An isoleucine on an exposed strand sits at the heart of this site on Exosporium protein C, from Bacillaceae. Two more isoleucines flank it, and acidic loop residues border the resulting hydrophobic patch.

Target sequence: MIASLSSNIPRTVLVGHQQAFNVCAVTSGDPDLPSRVVVTLEKPSQKDDFDLYINVGGEFIPIVFNDIGIFIFEEPVLNSCILSFITFNKAGKYLFNLDLVSDEGNIPLANLPIQVKAV

The binder is a nanobody, which starts as: EVQLVESGGGLVQPGRSLTLSCAASGFTFQPLGYGWYRQAPGKQRELVAAIVKEVTTYADSVKGRFTISRDNAKNSIYLQMNSLRPEDTALYYCAAYAVRGSRLVQYWGQGTQVTVSS

The two are predicted to dock like this:
Amino acid sequence: MIASLSSNIPRTVLVGHQQAFNVCAVTSGDPDLPSRVVVTLEKPSQKDDFDLYINVGGEFIPIVFNDIGIFIFEEPVLNSCILSFITFNKAGKYLFNLDLVSDEGNIPLANLPIQVKAV
Amino acid sequence: EVQLVESGGGLVQPGRSLTLSCAASGFTFQPLGYGWYRQAPGKQRELVAAIVKEVTTYADSVKGRFTISRDNAKNSIYLQMNSLRPEDTALYYCAAYAVRGSRLVQYWGQGTQVTVSS
Repeated sequence: MIASLSSNIPRTVLVGHQQAFNVCAVTSGDPDLPSRVVVTLEKPSQKDDFDLYINVGGEFIPIVFNDIGIFIFEEPVLNSCILSFITFNKAGKYLFNLDLVSDEGNIPLANLPIQVKAV
Repeated sequence: EVQLVESGGGLVQPGRSLTLSCAASGFTFQPLGYGWYRQAPGKQRELVAAIVKEVTTYADSVKGRFTISRDNAKNSIYLQMNSLRPEDTALYYCAAYAVRGSRLVQYWGQGTQVTVSS
């Protein structure tokens, strides 16, 4: 299975500015084996230092990371983009790791690290 | 059936060290991440340390003193606790996070008691 993840989020954003961006997944895998995006925040203590929303089925859903900094998209992804909005409330460096994982495993099909500096 | 079994707790004097171990079994695939949590009497359970992929994180109160690690060959997760203080006294739990279907599921061990007392 061949898969990729990409995003157009800027490397630097202003604190308080709502930043729109996309996360896109492209797979050449079996459409009968769903894949999901798992997001990991490197510093879980930062989970309340930004507001993040994603578009799921036409609705904007707030992203809530758990206490070890993990969030999983409930909808599977296949050759699609997720429109997202983030507003940072605290200056600093934020590292998000995106993994595309199958429903049967926790072994990533693709990985995309995203670093954003909020100023 | 998924099981997490902690060991290595005990009574120690302040300034001493302990290593906690967590043996994981019954997972079809490796979990996405693991955490060590603790709960002192009358307090809420709090995250102490986590390891997700190869990235470790720590609560501020233990940073520099505690180290989480894992050995995938042994399906084991460790918490090295150095320079122990009386406020580290708690029941320590191992936790694992794994994907099951469309959900992220958290699994817990039964806990191991750590008591730091002069």

All structures and binding effects here are computed, and none is measured. Residues are numbered sequentially along each chain, not by an antibody scheme. The patch comprises target Ile68, Ile70 and Ile72, and mutations are always in the binder.

Problem: Binder Leu104, in CDR3, rests on target Ile70 and Ile72. Is predicted binding increased, decreased or unchanged by L104V?

Solution: Decreased. The candidate has no reliable modelled pose, so the starting design remains the running best. Valine may be too short to reach across both isoleucines.

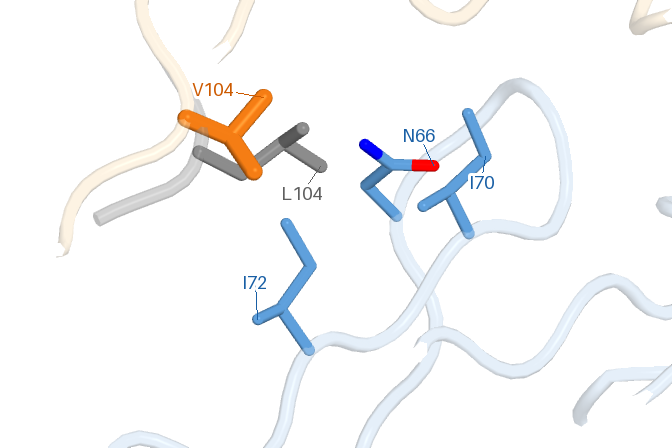
L104V beside target Asn66, Ile70 and Ile72, with the old side chain gray, the new one orange and target residues blue. These views use one predicted model apiece and draw its polar contacts as dashes; some don't hold up in repeat predictions, and the text doesn't count them.

Problem: Binder Ala98, in CDR3, only grazes target Asn106. Is A98L predicted to be a gain-of-affinity mutation?

Solution: No, predicted affinity is about the same, and alanine stays. Leucine also just grazes Asn106. Elsewhere, binder Ser102 gains contact with target Arg36 and Glu74, while binder Gln30 and Tyr37 lose hydrogen bonds, shifts that may offset each other.

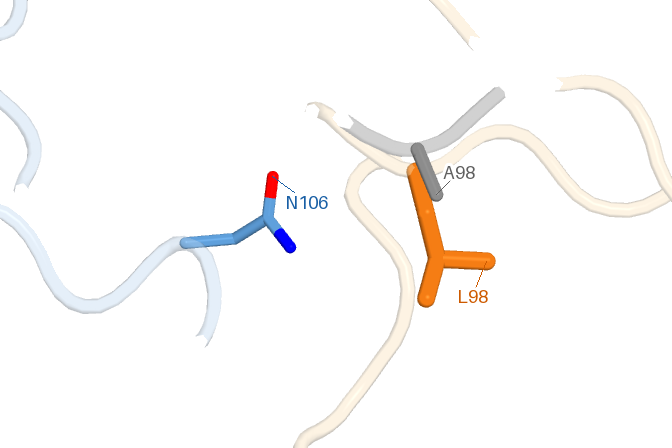
A98L beside target Asn106.

Problem: Binder Tyr97, in CDR3, hydrogen-bonds to target Asp67 and lies against Ile68. Is the Y97L candidate a stronger predicted binder than the running best?

Solution: No, weaker, so it is dropped. It cannot be placed with confidence. Leucine gives up the hydroxyl, perhaps without fitting well enough to compensate.

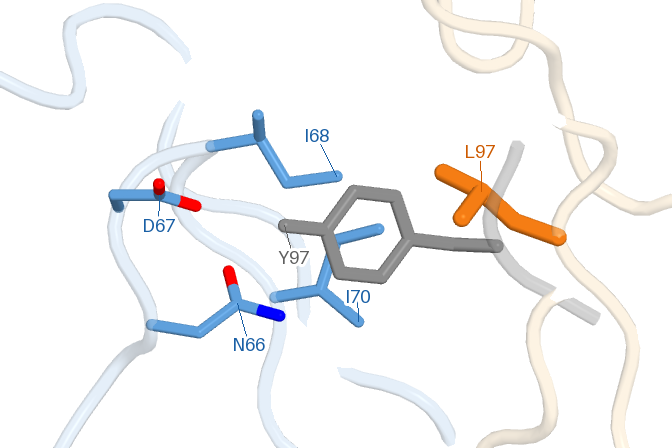
Y97L with target Asn66, Asp67, Ile68 and Ile70.

Problem: Y97T replaces the same tyrosine, which contacts target Asp67 and Ile68. Classify its predicted effect on binding as increased, decreased or unchanged.

Solution: Greatly increased, making this the running best. Thr97 sits against target Ile70. Binder Leu32 now also reaches that isoleucine, and binder Leu104 reaches target Phe71, although binder Val99 loses a backbone hydrogen bond. The compact threonine probably lets its neighbours settle closer to the patch.

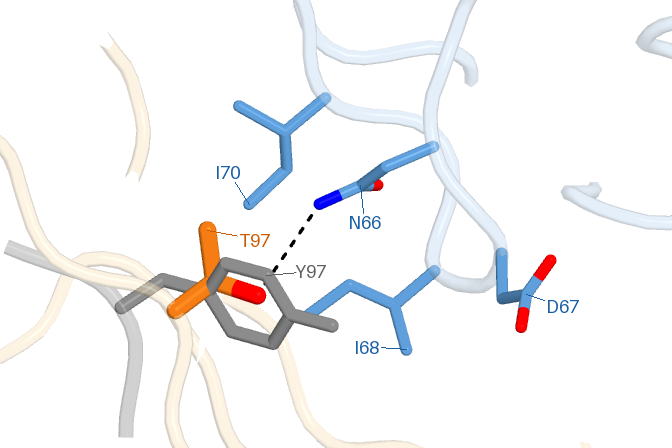
Y97T with target Asn66, Asp67, Ile68 and Ile70.

Problem: Binder Leu32, in CDR1, spans target Val38 and Ile70. Is L32V expected to be a gain-of-affinity mutation?

Solution: No, it reduces predicted affinity, and leucine stays. Val32 keeps Ile70 but loses Val38, and binder Val99 comes away from target Asn106. The shorter side chain seems unable to bridge the two strands.

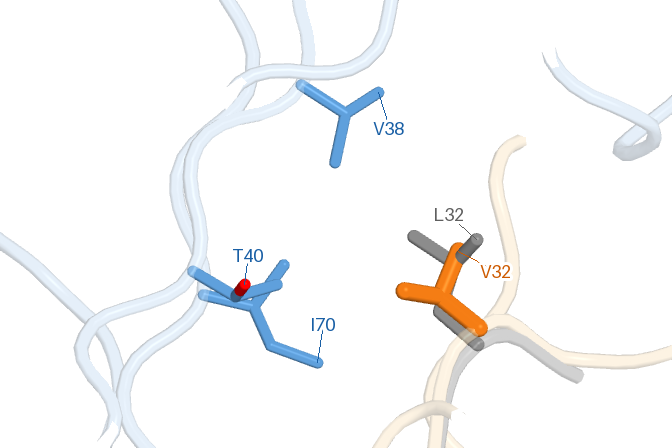
L32V near target Val38, Thr40 and Ile70.

Problem: In CDR2, binder Lys53 forms a salt bridge with target Asp99. In CDR3, Thr97 touches target Ile70, and Val99 touches target Ile72 and Asn106. Is the candidate with K53T, T97Q and V99Y a stronger predicted binder than the running best?

Solution: No, much weaker, and it is set aside. No dependable pose emerges. The lost charge pair or crowding over the patch could be responsible, but the three effects cannot be separated.

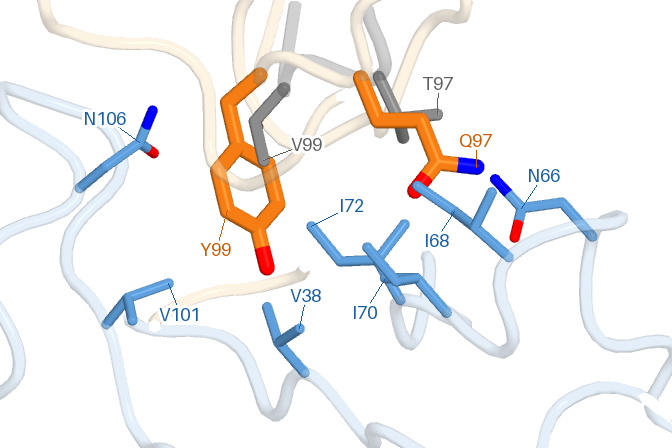
V99Y and T97Q, laid onto the earlier design's pose, near target Ile68, Ile70, Ile72 and Asn106.

Problem: Binder Val55, in CDR2, leans on target Glu42. Classify the predicted effect of V55K on binding.

Solution: Essentially unchanged, so valine stays. Lysine keeps the contact and adds a salt bridge to Glu42, while binder Val99 loses touch with target Asn106. Such a charge pair may gain little over leaving both charges in water.

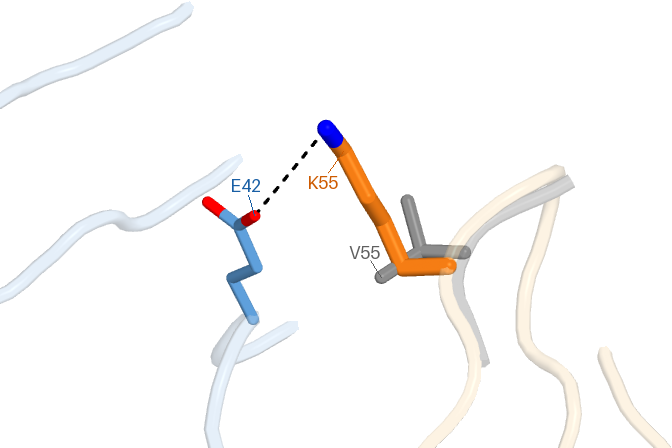
V55K beside target Glu42.

Problem: Binder Leu104 now nestles against target Ile70, Phe71 and Ile72. Is L104Y a predicted gain-of-affinity mutation?

Solution: No, it sharply reduces computed affinity and is rejected. The candidate's placement is uncertain. A large ring with a polar tip probably fits poorly where leucine sits.

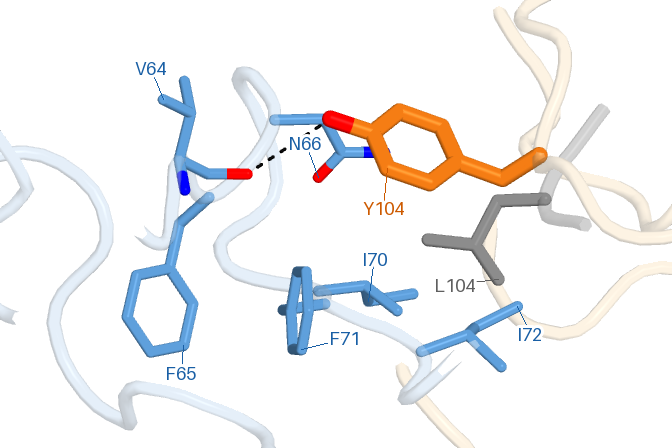
L104Y with target Asn66, Ile70, Phe71 and Ile72.

Problem: Binder Leu32 touches target Val38 and Ile70, binder Thr97 shares that isoleucine, and CDR3 Arg103 forms a salt bridge with target Glu74. Do L32F, T97S and R103L together make a stronger predicted binder than the running best?

Solution: No, a far weaker one, and none is kept. The complex has no trustworthy arrangement. Added bulk, a missing methyl group and a lost charge are all plausible causes.

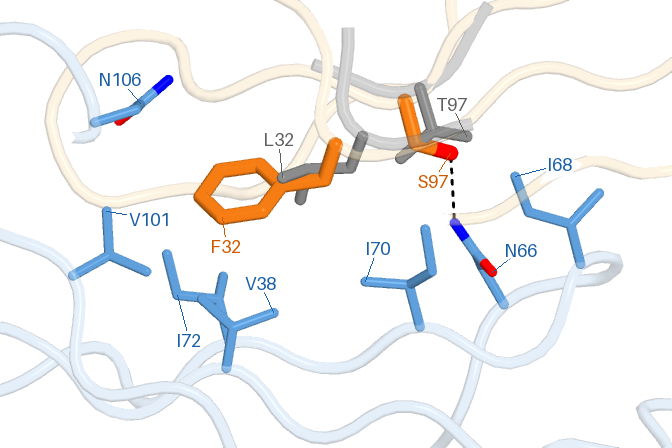
L32F and T97S near target Val38, Asn66, Ile70 and Asn106.

Problem: Binder Tyr34, in CDR1, brushes target Ile68. In CDR3, Val99 contacts target Ile72 and Asn106, and Ser102 contacts target Glu74. Classify the combined predicted effect of Y34L, V99Y and S102H on binding.

Solution: Greatly decreased, so the running best stands. No clear pose is found. Both candidates carrying V99Y fare badly, which casts suspicion on a bulky ring there, though neither isolates it.

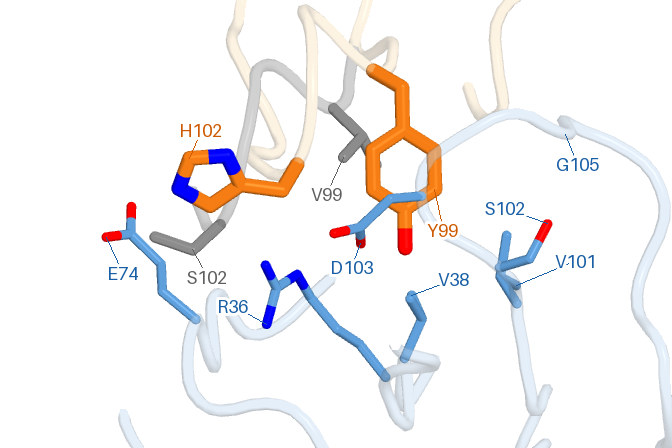
V99Y and S102H near target Arg36, Val38 and Glu74.

Problem: Binder Phe29, in CDR1, lies over target loop residues Glu104 and Gly105. Is F29Y expected to be a gain-of-affinity mutation?

Solution: No, predicted affinity is about unchanged, and phenylalanine stays. Tyrosine keeps both contacts and hydrogen-bonds to the Glu104 backbone, a bond that may merely replace one with water.

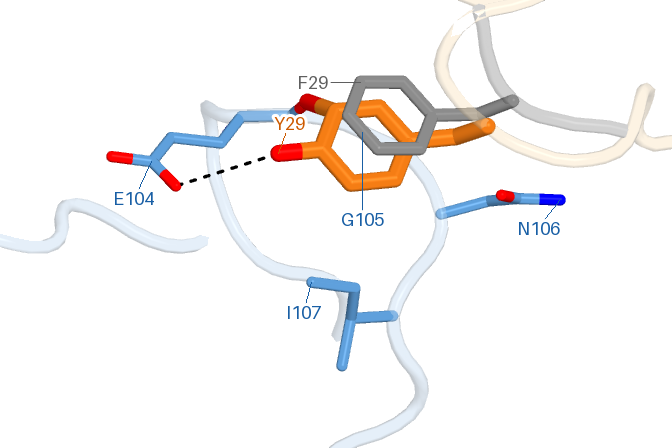
F29Y beside target Glu104, Gly105 and Asn106.

Problem: L104F puts a ring without a hydroxyl where binder Leu104 meets target Ile70, Phe71 and Ile72. Is this candidate a stronger predicted binder than the running best?

Solution: No, much weaker, and leucine is retained. The pose is unreliable. Since both aromatics lose heavily, size or shape is a likelier fault than polarity, while the loss with valine suggests a lower size limit too.

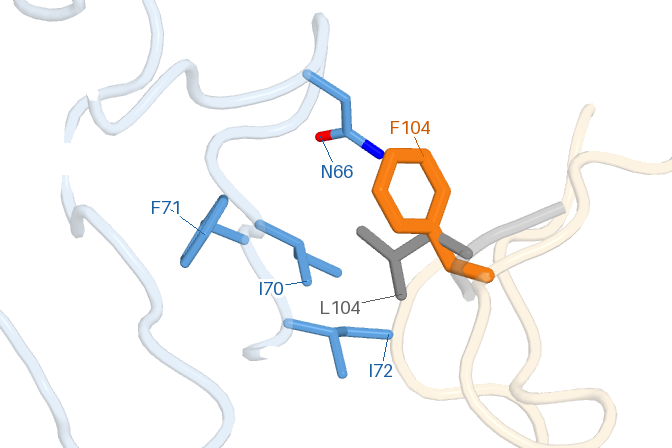
L104F with target Asn66, Ile70, Phe71 and Ile72.

Problem: Binder Gly33, in CDR1, makes only glancing contact with target Ile68 and Ile70. Classify the predicted effect of G33L on binding.

Solution: Greatly decreased, so glycine stays. The candidate finds no convincing placement. There may be no room for leucine, or the loop may need the backbone freedom of glycine.

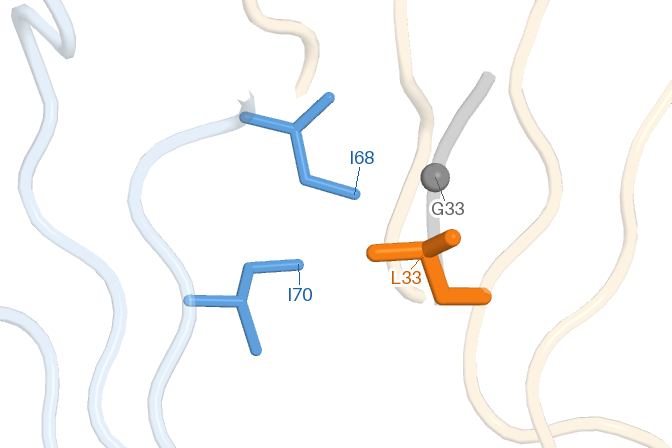
G33L beside target Ile68 and Ile70.

Problem: Binder Arg103 pairs its charge with target Glu74. Is R103H a predicted gain-of-affinity mutation?

Solution: No, computed affinity is much the same, and arginine stays. Histidine lies against Glu74 and hydrogen-bonds to it, apparently an adequate substitute for the salt bridge.

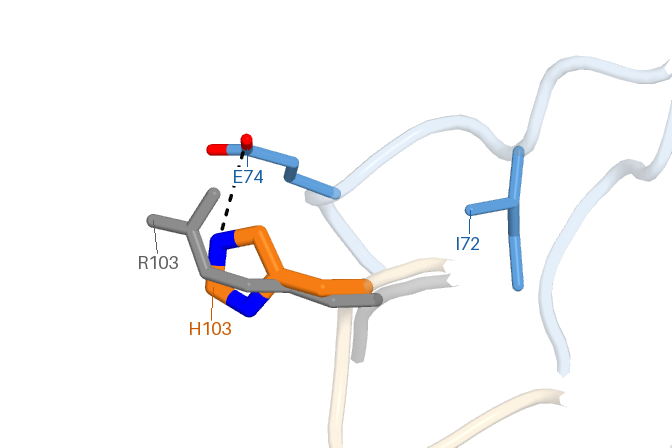
R103H near target Ile72 and Glu74.

Problem: Binder Thr57, in CDR2, rests on target Pro44, in a helix. Is the T57N candidate a stronger predicted binder than the running best?

Solution: Yes, stronger, and it is carried forward. Asn57 keeps the proline contact and adds a hydrogen bond to the backbone of target Glu42. Its amide probably reaches a partner that threonine's hydroxyl cannot.

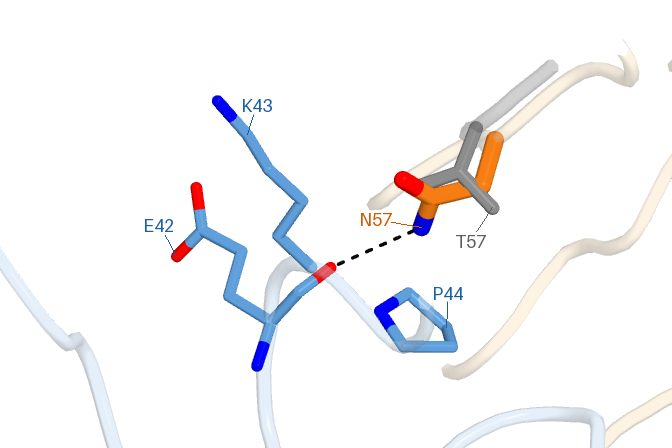
T57N with target Glu42, Lys43 and Pro44.

Problem: Binder Phe29 now touches target Glu104, Gly105 and Asn106. In CDR3, Ser102 touches target Arg36, and Gln106 has no lasting target contact. Classify the combined predicted effect of F29H, S102N and Q106E on binding.

Solution: Increased, and all three join the running best. His29 keeps target Glu104 and Gly105, Asn102 spans target Arg36 and Glu74, and binder Glu106 hydrogen-bonds to target Asn66. These side chains plausibly suit the polar rim, but no single mutation can take the credit.

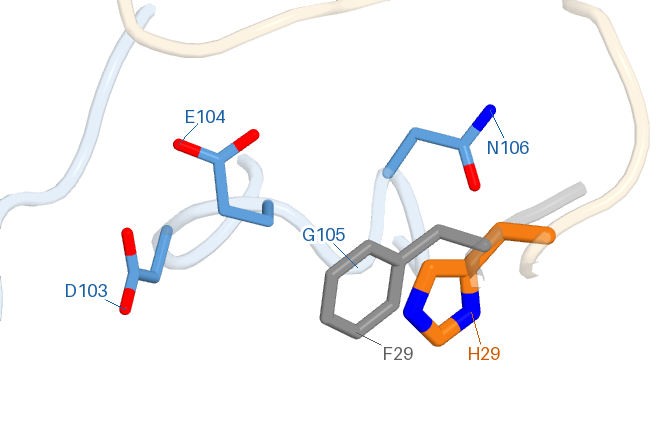
F29H beside target Asp103, Glu104, Gly105 and Asn106.

Problem: Binder Gln30, in CDR1, makes a backbone hydrogen bond to target Asn106. Is Q30E expected to be a gain-of-affinity mutation?

Solution: No, predicted affinity is about unchanged, and glutamine stays. Glutamate makes the same bond, presumably because it does not depend on the side chain.

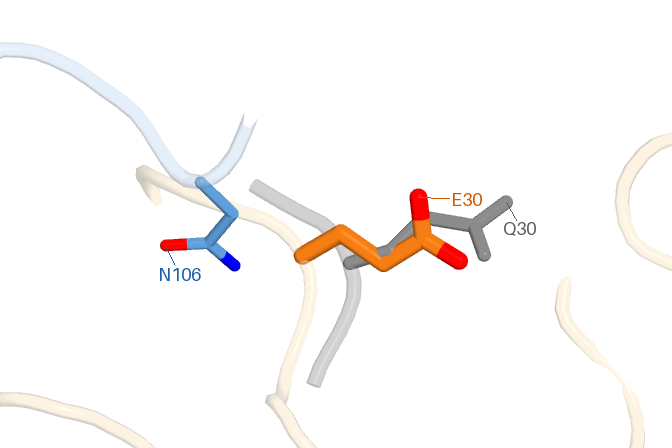
Q30E beside target Asn106.

Problem: Binder Gly101, in CDR3, skims target Arg36. Is the G101N candidate a stronger predicted binder than the running best?

Solution: No, roughly equivalent, so glycine stays. Asn101 finds no steady partner on the target. Binder Asn102 gains a hydrogen bond to target Arg36 but leaves target Glu74, possibly an even trade.

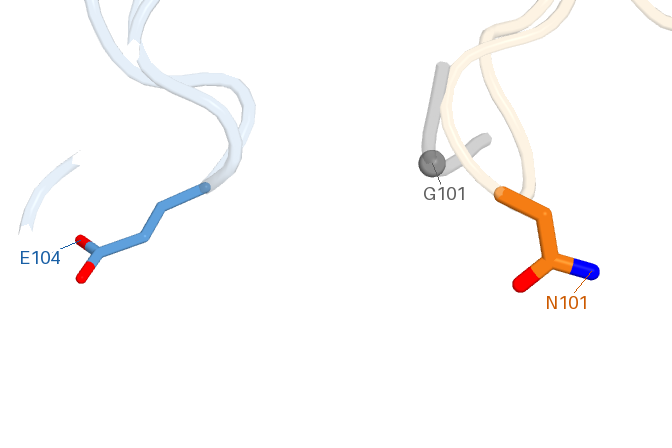
G101N with target Glu104.

Problem: Binder Val55 touches target Glu42, binder Asn57 bonds to that residue's backbone and touches target Pro44, and binder Asn102 spans target Arg36 and Glu74. Classify the combined predicted effect of V55H, N57V and N102K on binding.

Solution: Decreased, and none is kept. His55 takes over the bond to the Glu42 backbone, Val57 retains only Pro44, and Lys102 retains only Arg36. Binder Tyr37 also loses its hydrogen bond to target Asp67. These losses may outweigh the new bond, though the blame cannot be assigned to one mutation.

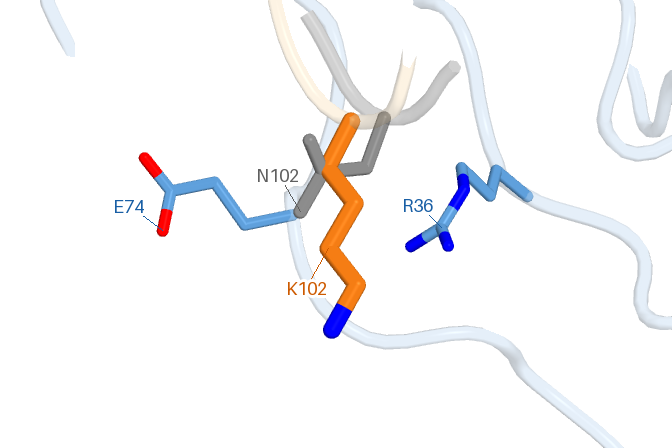
N102K near target Arg36 and Glu74.

The overall best design carries F29H, T57N, Y97T, S102N and Q106E. It is predicted to bind far better than the start, with a confidently modelled interface.

Its sequence is: EVQLVESGGGLVQPGRSLTLSCAASGFTHQPLGYGWYRQAPGKQRELVAAIVKEVTNYADSVKGRFTISRDNAKNSIYLQMNSLRPEDTALYYCAATAVRGNRLVEYWGQGTQVTVSS

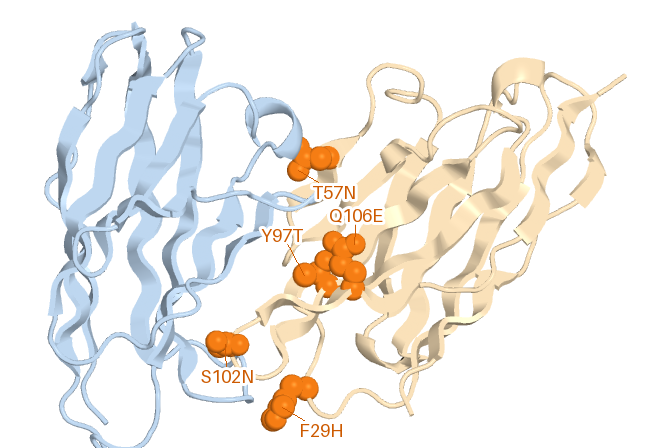
The whole final complex, with the target pale blue, the binder pale orange and side chains that differ from the start as orange spheres.

The predictions favor closely fitted, moderately sized side chains over the target's isoleucines. On the binder, that means threonine at 97, the largest gain seen, leucine at 32 and 104, and glycine at 33. Binder Leu47, Ala50, Val52 and Val99 complete the cover, though none is tested alone.

Around the rim, the predictions favor polar partners: asparagine at binder position 57 for the backbone of target Glu42, and binder His29, Asn102 and Glu106 as a group. The best design also pairs binder Tyr37, Lys53 and Arg103 with target Asp67, Asp99 and Glu74 respectively, and histidine serves about as well at 103.

The changes to avoid, by these predictions, are aromatic rings at binder position 104, valine at 32 or 104, leucine at 33 or 97 and, less certainly, tyrosine at 99. An extra polar bond at the rim does not always raise predicted affinity, as V55K and F29Y show.